The target was small ribosomal subunit protein uS9, with the sequence: MSVQYFEGVGRRKESTARVRVMSGSGSIVVNEKPIEDFFTRLGDKEMIESVLNVLGDESRKFDVTVKVMGGGVTGQTGAVVLGLARALVKYDNTLTPLLRKGGFLTRDPRVKERKKPGLKRARKAPTYTKR

The starting binder was a nanobody (VHH), numbered here sequentially along its chain: QVQLQESGGGLVQAGGSLRLSCAASGNTSNIFFMGWYRQAPGKEREFVASITNGGFTLYADSVKGRFTISRDNAKNTVYLQMNSLKPEDTAVYYCAVIIRLSAASFDFSRYWGQGTQVTVSS

Structure prediction before any mutation:
Amino acid sequence: MSVQYFEGVGRRKESTARVRVMSGSGSIVVNEKPIEDFFTRLGDKEMIESVLNVLGDESRKFDVTVKVMGGGVTGQTGAVVLGLARALVKYDNTLTPLLRKGGFLTRDPRVKERKKPGLKRARKAPTYTKR
Amino acid sequence: QVQLQESGGGLVQAGGSLRLSCAASGNTSNIFFMGWYRQAPGKEREFVASITNGGFTLYADSVKGRFTISRDNAKNTVYLQMNSLKPEDTAVYYCAVIIRLSAASFDFSRYWGQGTQVTVSS
């Protein structure tokens, strides 16, 4: 019998976090350790727990499991924040505005922010014109 | 670079109240998280309360119902209202700020204040 879960993936540089949210009793487990045993730097656990807090009191009814790999602790913390936020969006997409307001989701400005050197191609060959 | 200035500590009798403030200045455009940690003599620094840019708060169990965190985004200032103080709340209270370095990524830097002493006498 499998447990129903909602999965989000977060990437930060060399770190990848696969986050699953499911019915439970409020536990957060990272790489098979309680979160407080994995993320020991002050602030890291609190950043991750802040994402769940968009659920308010309902957060106590969920378990979170994380597989995180690659990079250092700072990159891993960021990857988990994003992955958890994405898992919550899959659970309930009406949370998206709250998650964005909290800064837990990236906008995707990298695609639009990247100037394409030839995008405006000021002088394409004349044959490029529309027919 | 961020500078943090705490204020509001002092001596108070058990059952009393204090309000701590922490103002952030410098390169503060993307504050992700502001909060308070405390360190009692002979103990490790521990989490007290935090508030995110979106207004979501967290509290340590030992202070829930007695402490209230809030922020003024225009002043980049976080406040900790401490009511019903107990001798075990005696500690140096440190402001913490976490800055998200880019809207496009999840890179963070942490900054700590120098601390303000809170002493609760019985």

The site comprised a helical stretch of the target from D44 to D57, the loop R41 to G43 before it, helical residues from T77 to L82, the segment L98 to T106, and the strand residue R12. In the starting design, the nanobody's framework met target L42 and E46, CDR2 lay against V54 and L98, and F106 of CDR3 rested among target G78, V81, L82 and F104 to T106. All structures and outcomes described here were computed, and none was measured. Each variant was compared with the template, the best design up to that point.

R100K/R110Y was predicted to stabilize the complex. Binder R110 in CDR3 had formed a salt bridge with target D44 but lay close to the like-charged R41. Tyrosine hydrogen-bonded to both and packed against R41 and M47, plausibly keeping a polar link without the repulsion. Binder K100 only grazed target G103, whose backbone the arginine had hydrogen-bonded. Both mutations entered the template, their contributions unresolved.

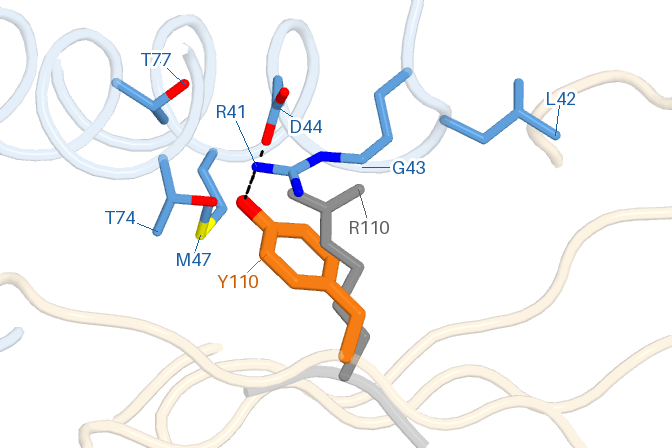
R110Y near target R41, D44 and M47, with the old side chain in gray, the new one in orange and target residues in blue. Only one of the repeated predictions is pictured each time, with dashes for its possible hydrogen bonds; the text goes by what most predictions agree on, which may be fewer bonds.

With F32Y/L58F/S105Y/Y110R, the modelled interaction became much weaker. No reliable binding arrangement emerged. The mutations added a hydroxyl to a CDR1 ring lying against target M47, G103 and F104, enlarged the side chain beside target E46, put bulk near R12 and restored the positive charge next to R41. Any of these might have contributed, although the starting design had accommodated R110.

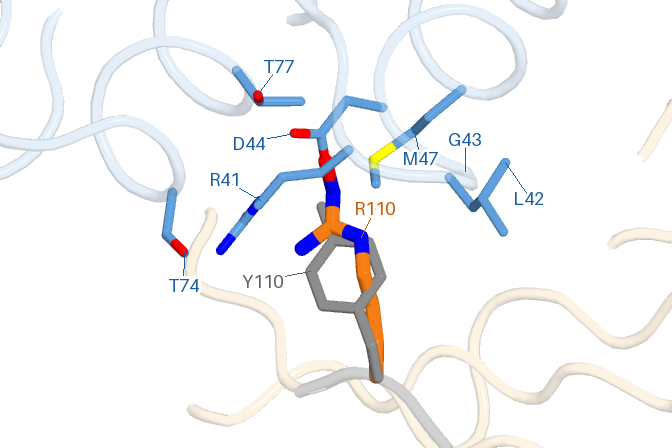
Y110R beside target R41, D44 and M47.

F33T/A104Y underperformed badly in silico. Binder F33 had covered target E46 and M47, whereas the smaller threonine made no lasting contact. Y104 in CDR3 reached target R107 and P109, but binder F32 lost M47 and Y37 lost its packing on E46. The new peripheral contacts apparently could not make up for poorer coverage of the helix.

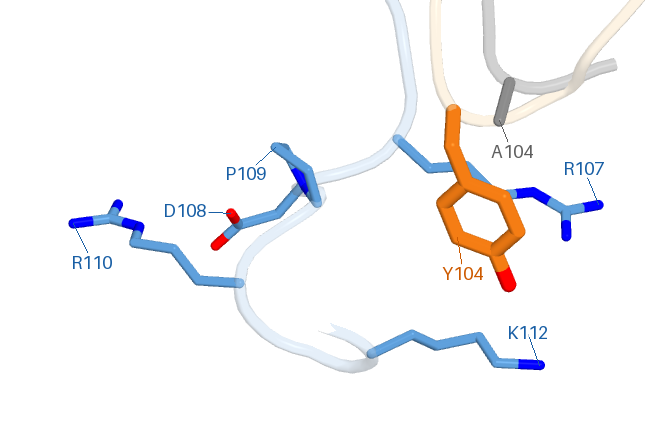
A104Y near target R107 and P109.

I98W/F106I/F108L/Y110H was predicted to destabilize the complex severely, and its position on the target was uncertain. In CDR3, tryptophan added bulk where I98 had met target G43 and M47, while aliphatic residues replaced the rings lying against V81 and F104 (F106) and M47 and T74 (F108). Histidine shortened the reach toward target R41 and D44. Retaining hydrophobic character at 98, 106 and 108 was not enough in this combination.

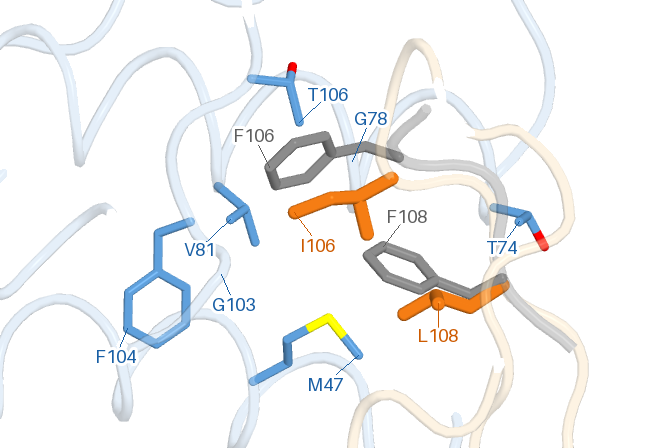
F106I and F108L among target M47, T74, V81 and F104.

S102Q/D107P was predicted to bind far more weakly. Binder position 102 had no persistent contact with either side chain. D107, however, had formed salt bridges with target R12 and K13, and proline merely brushed T74. Binder F106 also lost target G78 and V81, suggesting that proline both removed a useful charge and distorted the loop.

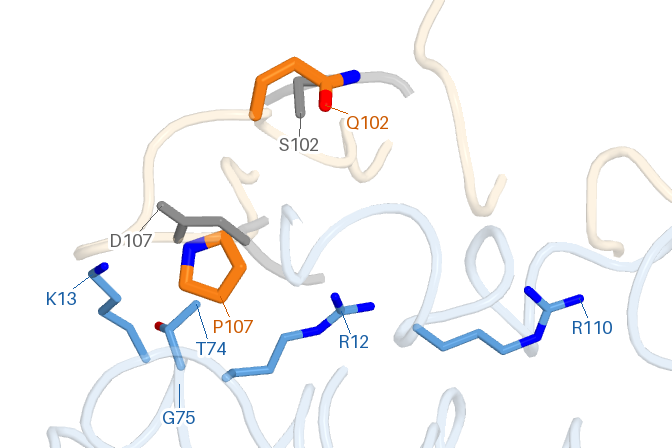
D107P and S102Q, shown with target R12, K13 and T74.

F32L/N53L/F56W/A104G outperformed the template in silico. The clearest change lay in CDR2, where W56 kept phenylalanine's contacts with target V54, L98 and G102, added N53 and F104, and hydrogen-bonded to the backbone of target S50. An indole offers both a broader surface and an NH donor, which may explain the gain. Binder L32 and L53 preserved their predecessors' contacts, and G104 remained marginal. All four mutations were carried forward, even though Y110 lost its hydrogen bond to target R41.

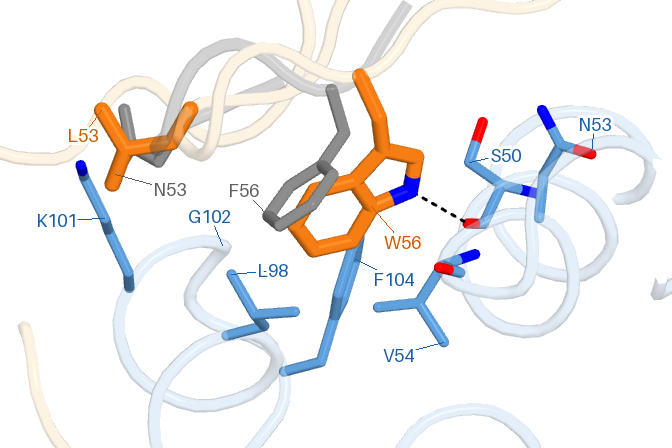
F56W and N53L beside target S50, N53, V54, L98, G102 and F104.

F33W, on its own, strengthened the modelled interaction. The CDR1 tryptophan gave up phenylalanine's packing on target E46, kept M47 and hydrogen-bonded to target S50. The binder's own S50 now also bonded to that serine, and F108 reached target V81, while L32 lost M47 and G103. A ring able to donate a hydrogen bond seemed to suit this partly polar helix face, and W33 joined the template.

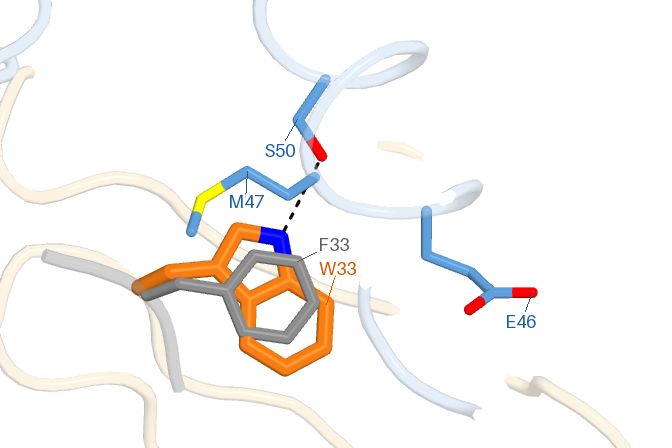
F33W against target E46, M47 and S50.

G54S/I98W/K100W/F106K sharply weakened the modelled interaction. No dependable pose was found. Lysine put a charge where binder F106 had occupied a largely nonpolar patch around target V81, L82 and F104, a likely penalty. The tryptophans also added bulk beside target M47 and G103, and serine added a side chain near L98 and G102, so the cause could not be isolated.

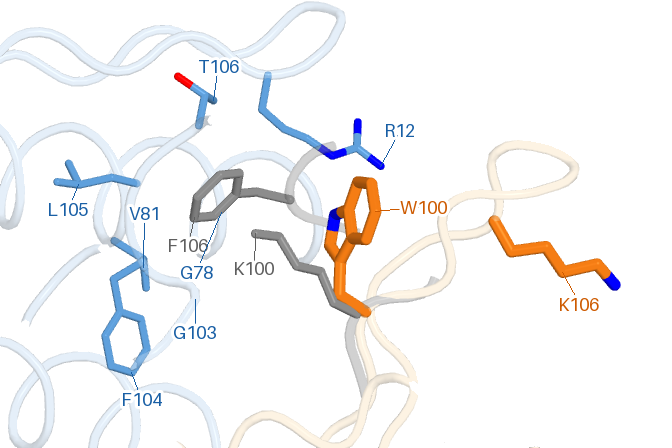
F106K and K100W near target V81, G103 and F104, with the variant laid onto the template's pose.

L53D/L58M was predicted to be strongly destabilizing. In CDR2, aspartate lost leucine's packing on target G102 and scarcely touched K101. Methionine kept target E49 but exchanged N53 for E46, and the hydrogen bonds from binder S50 and W56 to target S50 disappeared. CDR2 appeared to have become less well seated as a whole.

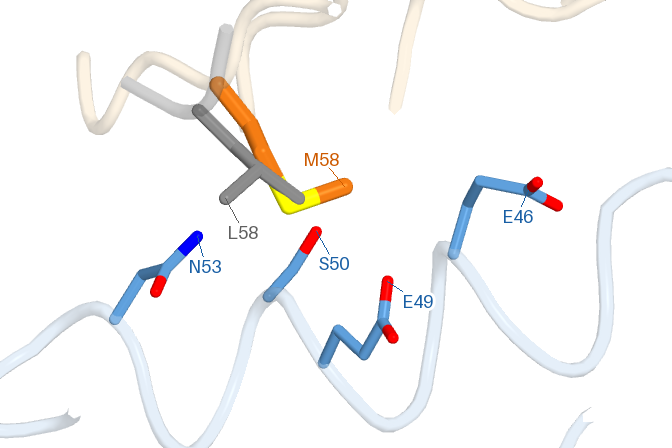
L58M beside target E46, E49, S50 and N53.

L53Y/F106S fell far below the template in silico. Serine only skimmed target R12 and T74, abandoning the patch that binder F106 had filled, and F108 lost target V81. Y53 no longer packed on target G102. A new salt bridge between framework K64 and target D57 did not compensate, and the loss of nonpolar burial seemed the likeliest cause.

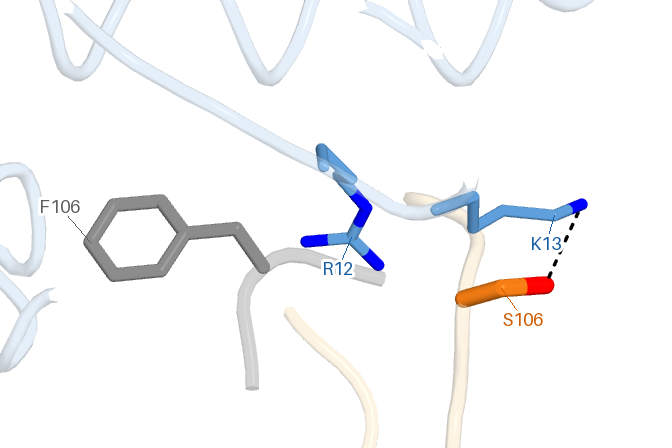
F106S near target R12 and K13, with the template laid onto the variant's pose.

For L58S/Y110L, predicted binding was much weaker, with no trustworthy placement of the nanobody. Serine offered little of the surface that binder L58 had laid against target E49 and N53, and leucine could not reproduce the hydrogen bond from Y110 to target D44. Either loss could have mattered.

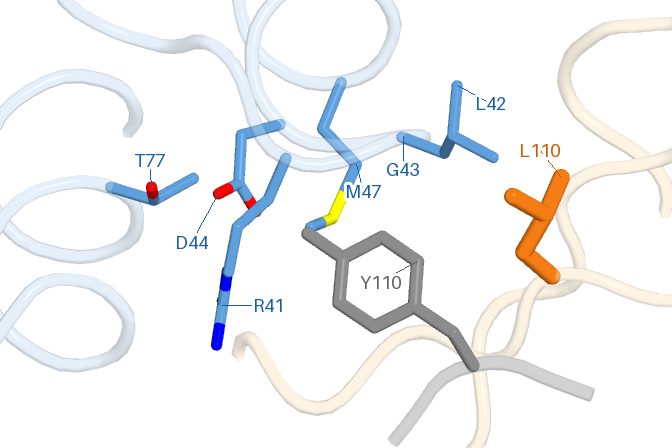
Y110L near target R41, G43 and D44.

L32I/I98L also underperformed by a wide margin in silico. Binder L32 had touched target F104, and I98 had touched M47. These exchanges between isomers preserved size and hydrophobicity, yet the complex could not be modelled convincingly. Side-chain branching may have mattered, but the contacts did not explain so large an effect.

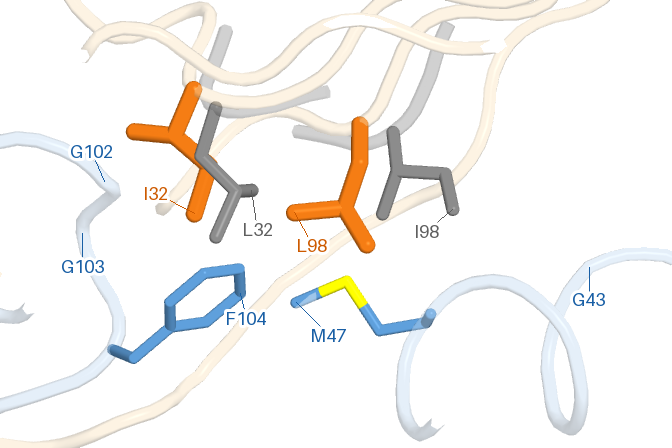
L32I and I98L beside target M47, G103 and F104.

L101V left predicted binding essentially unchanged. Neither side chain at this CDR3 position engaged the target consistently. Some packing elsewhere lapsed, including binder W33 on target M47 and F108 on V81, without evident cost. The template retained leucine.

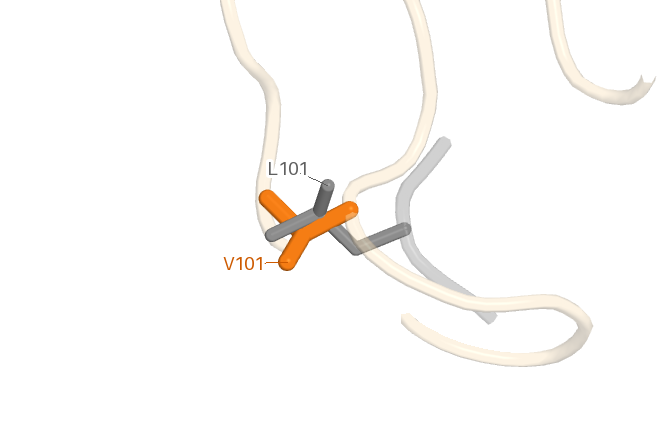
L101V, with no target residue close enough to be drawn.

W56I/Y110E was predicted to destabilize the complex greatly, and yielded no credible pose. Isoleucine lacked both the indole NH that bonded to the backbone of target S50 and the breadth to span V54, L98, L99 and F104. Glutamate, meanwhile, placed a negative charge at a position that had hydrogen-bonded to the acidic target D44.

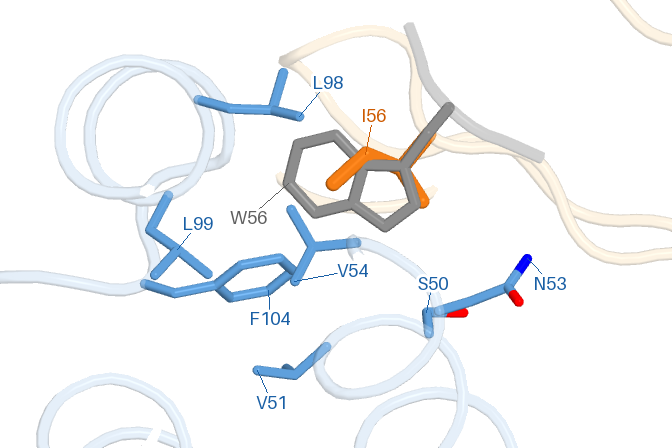
W56I among target S50, V54, L98, L99 and F104.

L53R/I99K was predicted to bind more tightly. Binder R53 kept the packing on target G102 and added a hydrogen bond to the backbone of K101, while L32 regained target M47. Arginine's long stem and terminal donors seemed well suited to this exposed backbone. Binder position 99 had no stable contact before or after, although an indirect contribution remained possible. Both mutations passed into the template.

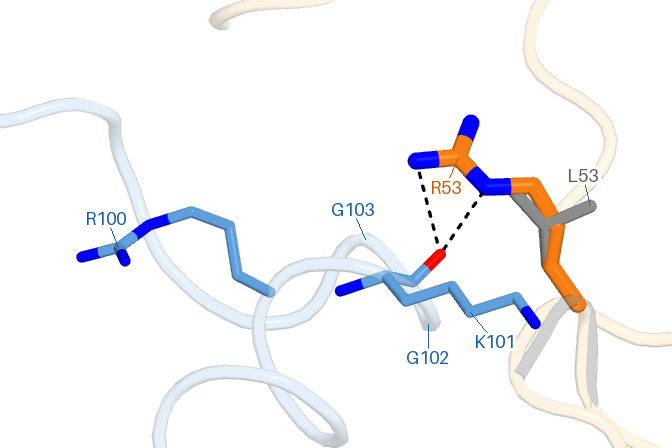
L53R beside target R100, K101, G102 and G103.

D107H/Y110E made the modelled interaction far weaker. The nanobody could not be placed with confidence. Histidine removed the negative charge paired with target R12, and glutamate again introduced one near D44. Both changes plausibly worsened the electrostatic match of CDR3, despite the nearby target R41.

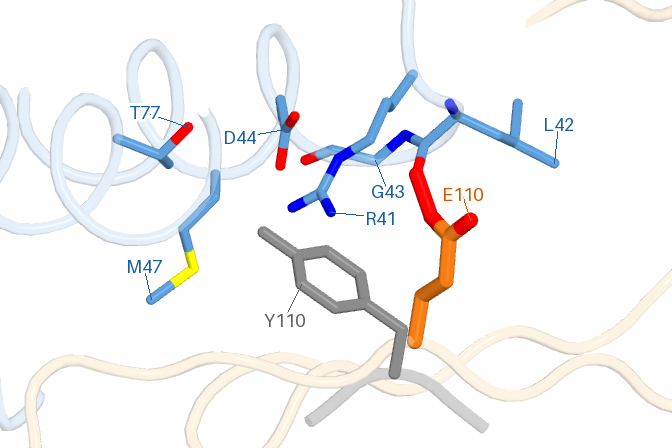
Y110E near target R41, G43 and D44.

L32R/Y110V was predicted to bind much more weakly and gave no well-defined complex. Arginine brought a charge to the nonpolar contact with target M47 and F104. Valine had neither the reach of binder Y110 toward target R41 and G43 nor a hydroxyl for D44, so each mutation offered a possible explanation.

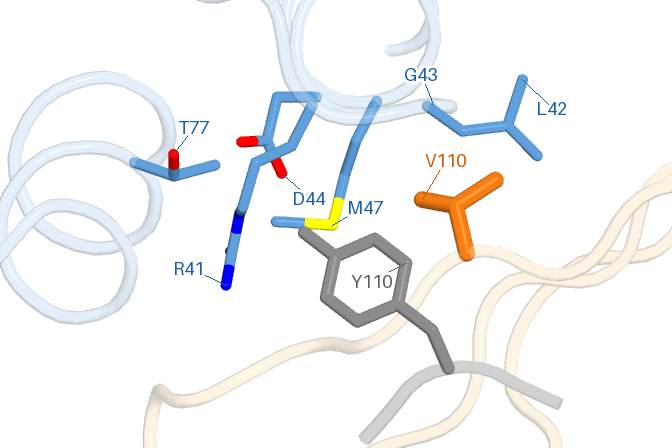
Y110V near target R41, G43 and D44.

T57L/Y110T heavily underperformed in silico. Binder position 57 kept its hydrogen bond to target N53, as expected for a bond made through the backbone. Threonine at 110 only grazed target L42 and G43, its hydroxyl apparently too close to the main chain to reach D44. The bonds from binder S50 to target S50 and from the F106 backbone to R12 were also lost.

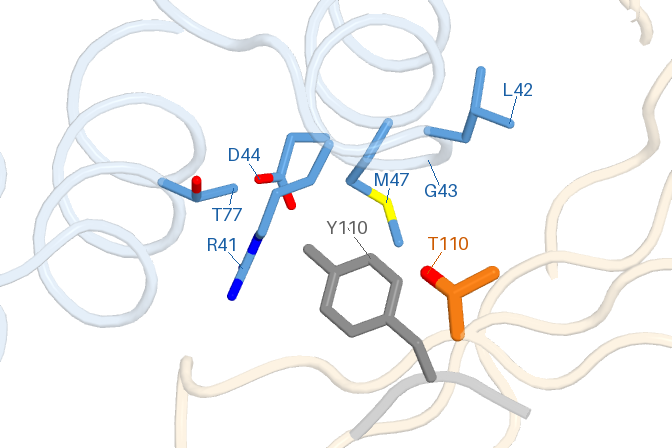
Y110T near target L42, G43 and D44.

The best design overall was therefore the template established by L53R/I99K. It carried F32L/F33W/N53R/F56W/I99K/R100K/A104G/R110Y relative to the start, far outperformed that design in silico and had a confidently predicted interface.

Its sequence was: QVQLQESGGGLVQAGGSLRLSCAASGNTSNILWMGWYRQAPGKEREFVASITRGGWTLYADSVKGRFTISRDNAKNTVYLQMNSLKPEDTAVYYCAVIKKLSAGSFDFSYYWGQGTQVTVSS

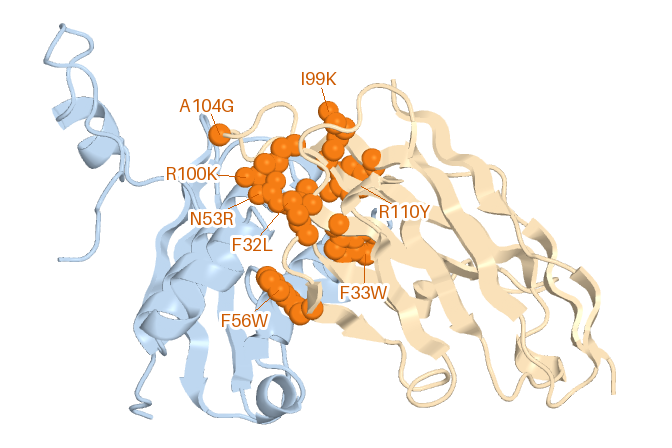
The final complex, with the target in pale blue, the binder in pale orange and side chains that differ from the start as orange spheres.

Taken together, the predictions favored large aromatic side chains on the target's nonpolar surfaces, with hydrogen-bond donors where these bordered polar groups. In CDR1 and CDR2, that meant W33 at target M47 and S50, and W56 spanning target V54, L98 and F104. In CDR3, it meant F106 and F108 around target G78 and V81, and Y110 reaching D44 without a positive charge beside R41. Binder L32, L58 and I98 supplied aliphatic packing, while framework Y37, R45, F47 and W112 covered target L42 and E46. Charged side chains were favored where they had partners: binder D107 opposite target R12, and R53 at the backbone of target K101.

The predictions disfavored variants with smaller or charged residues at binder positions 33, 56, 106 or 110, as well as those that lost the acid at 107 or replaced I98 or L58. Only F33W and L101V were tested alone, so the other preferences remained inferences from combined mutations, best read as a case for preserving aromatic coverage together with the polar contacts at its edges.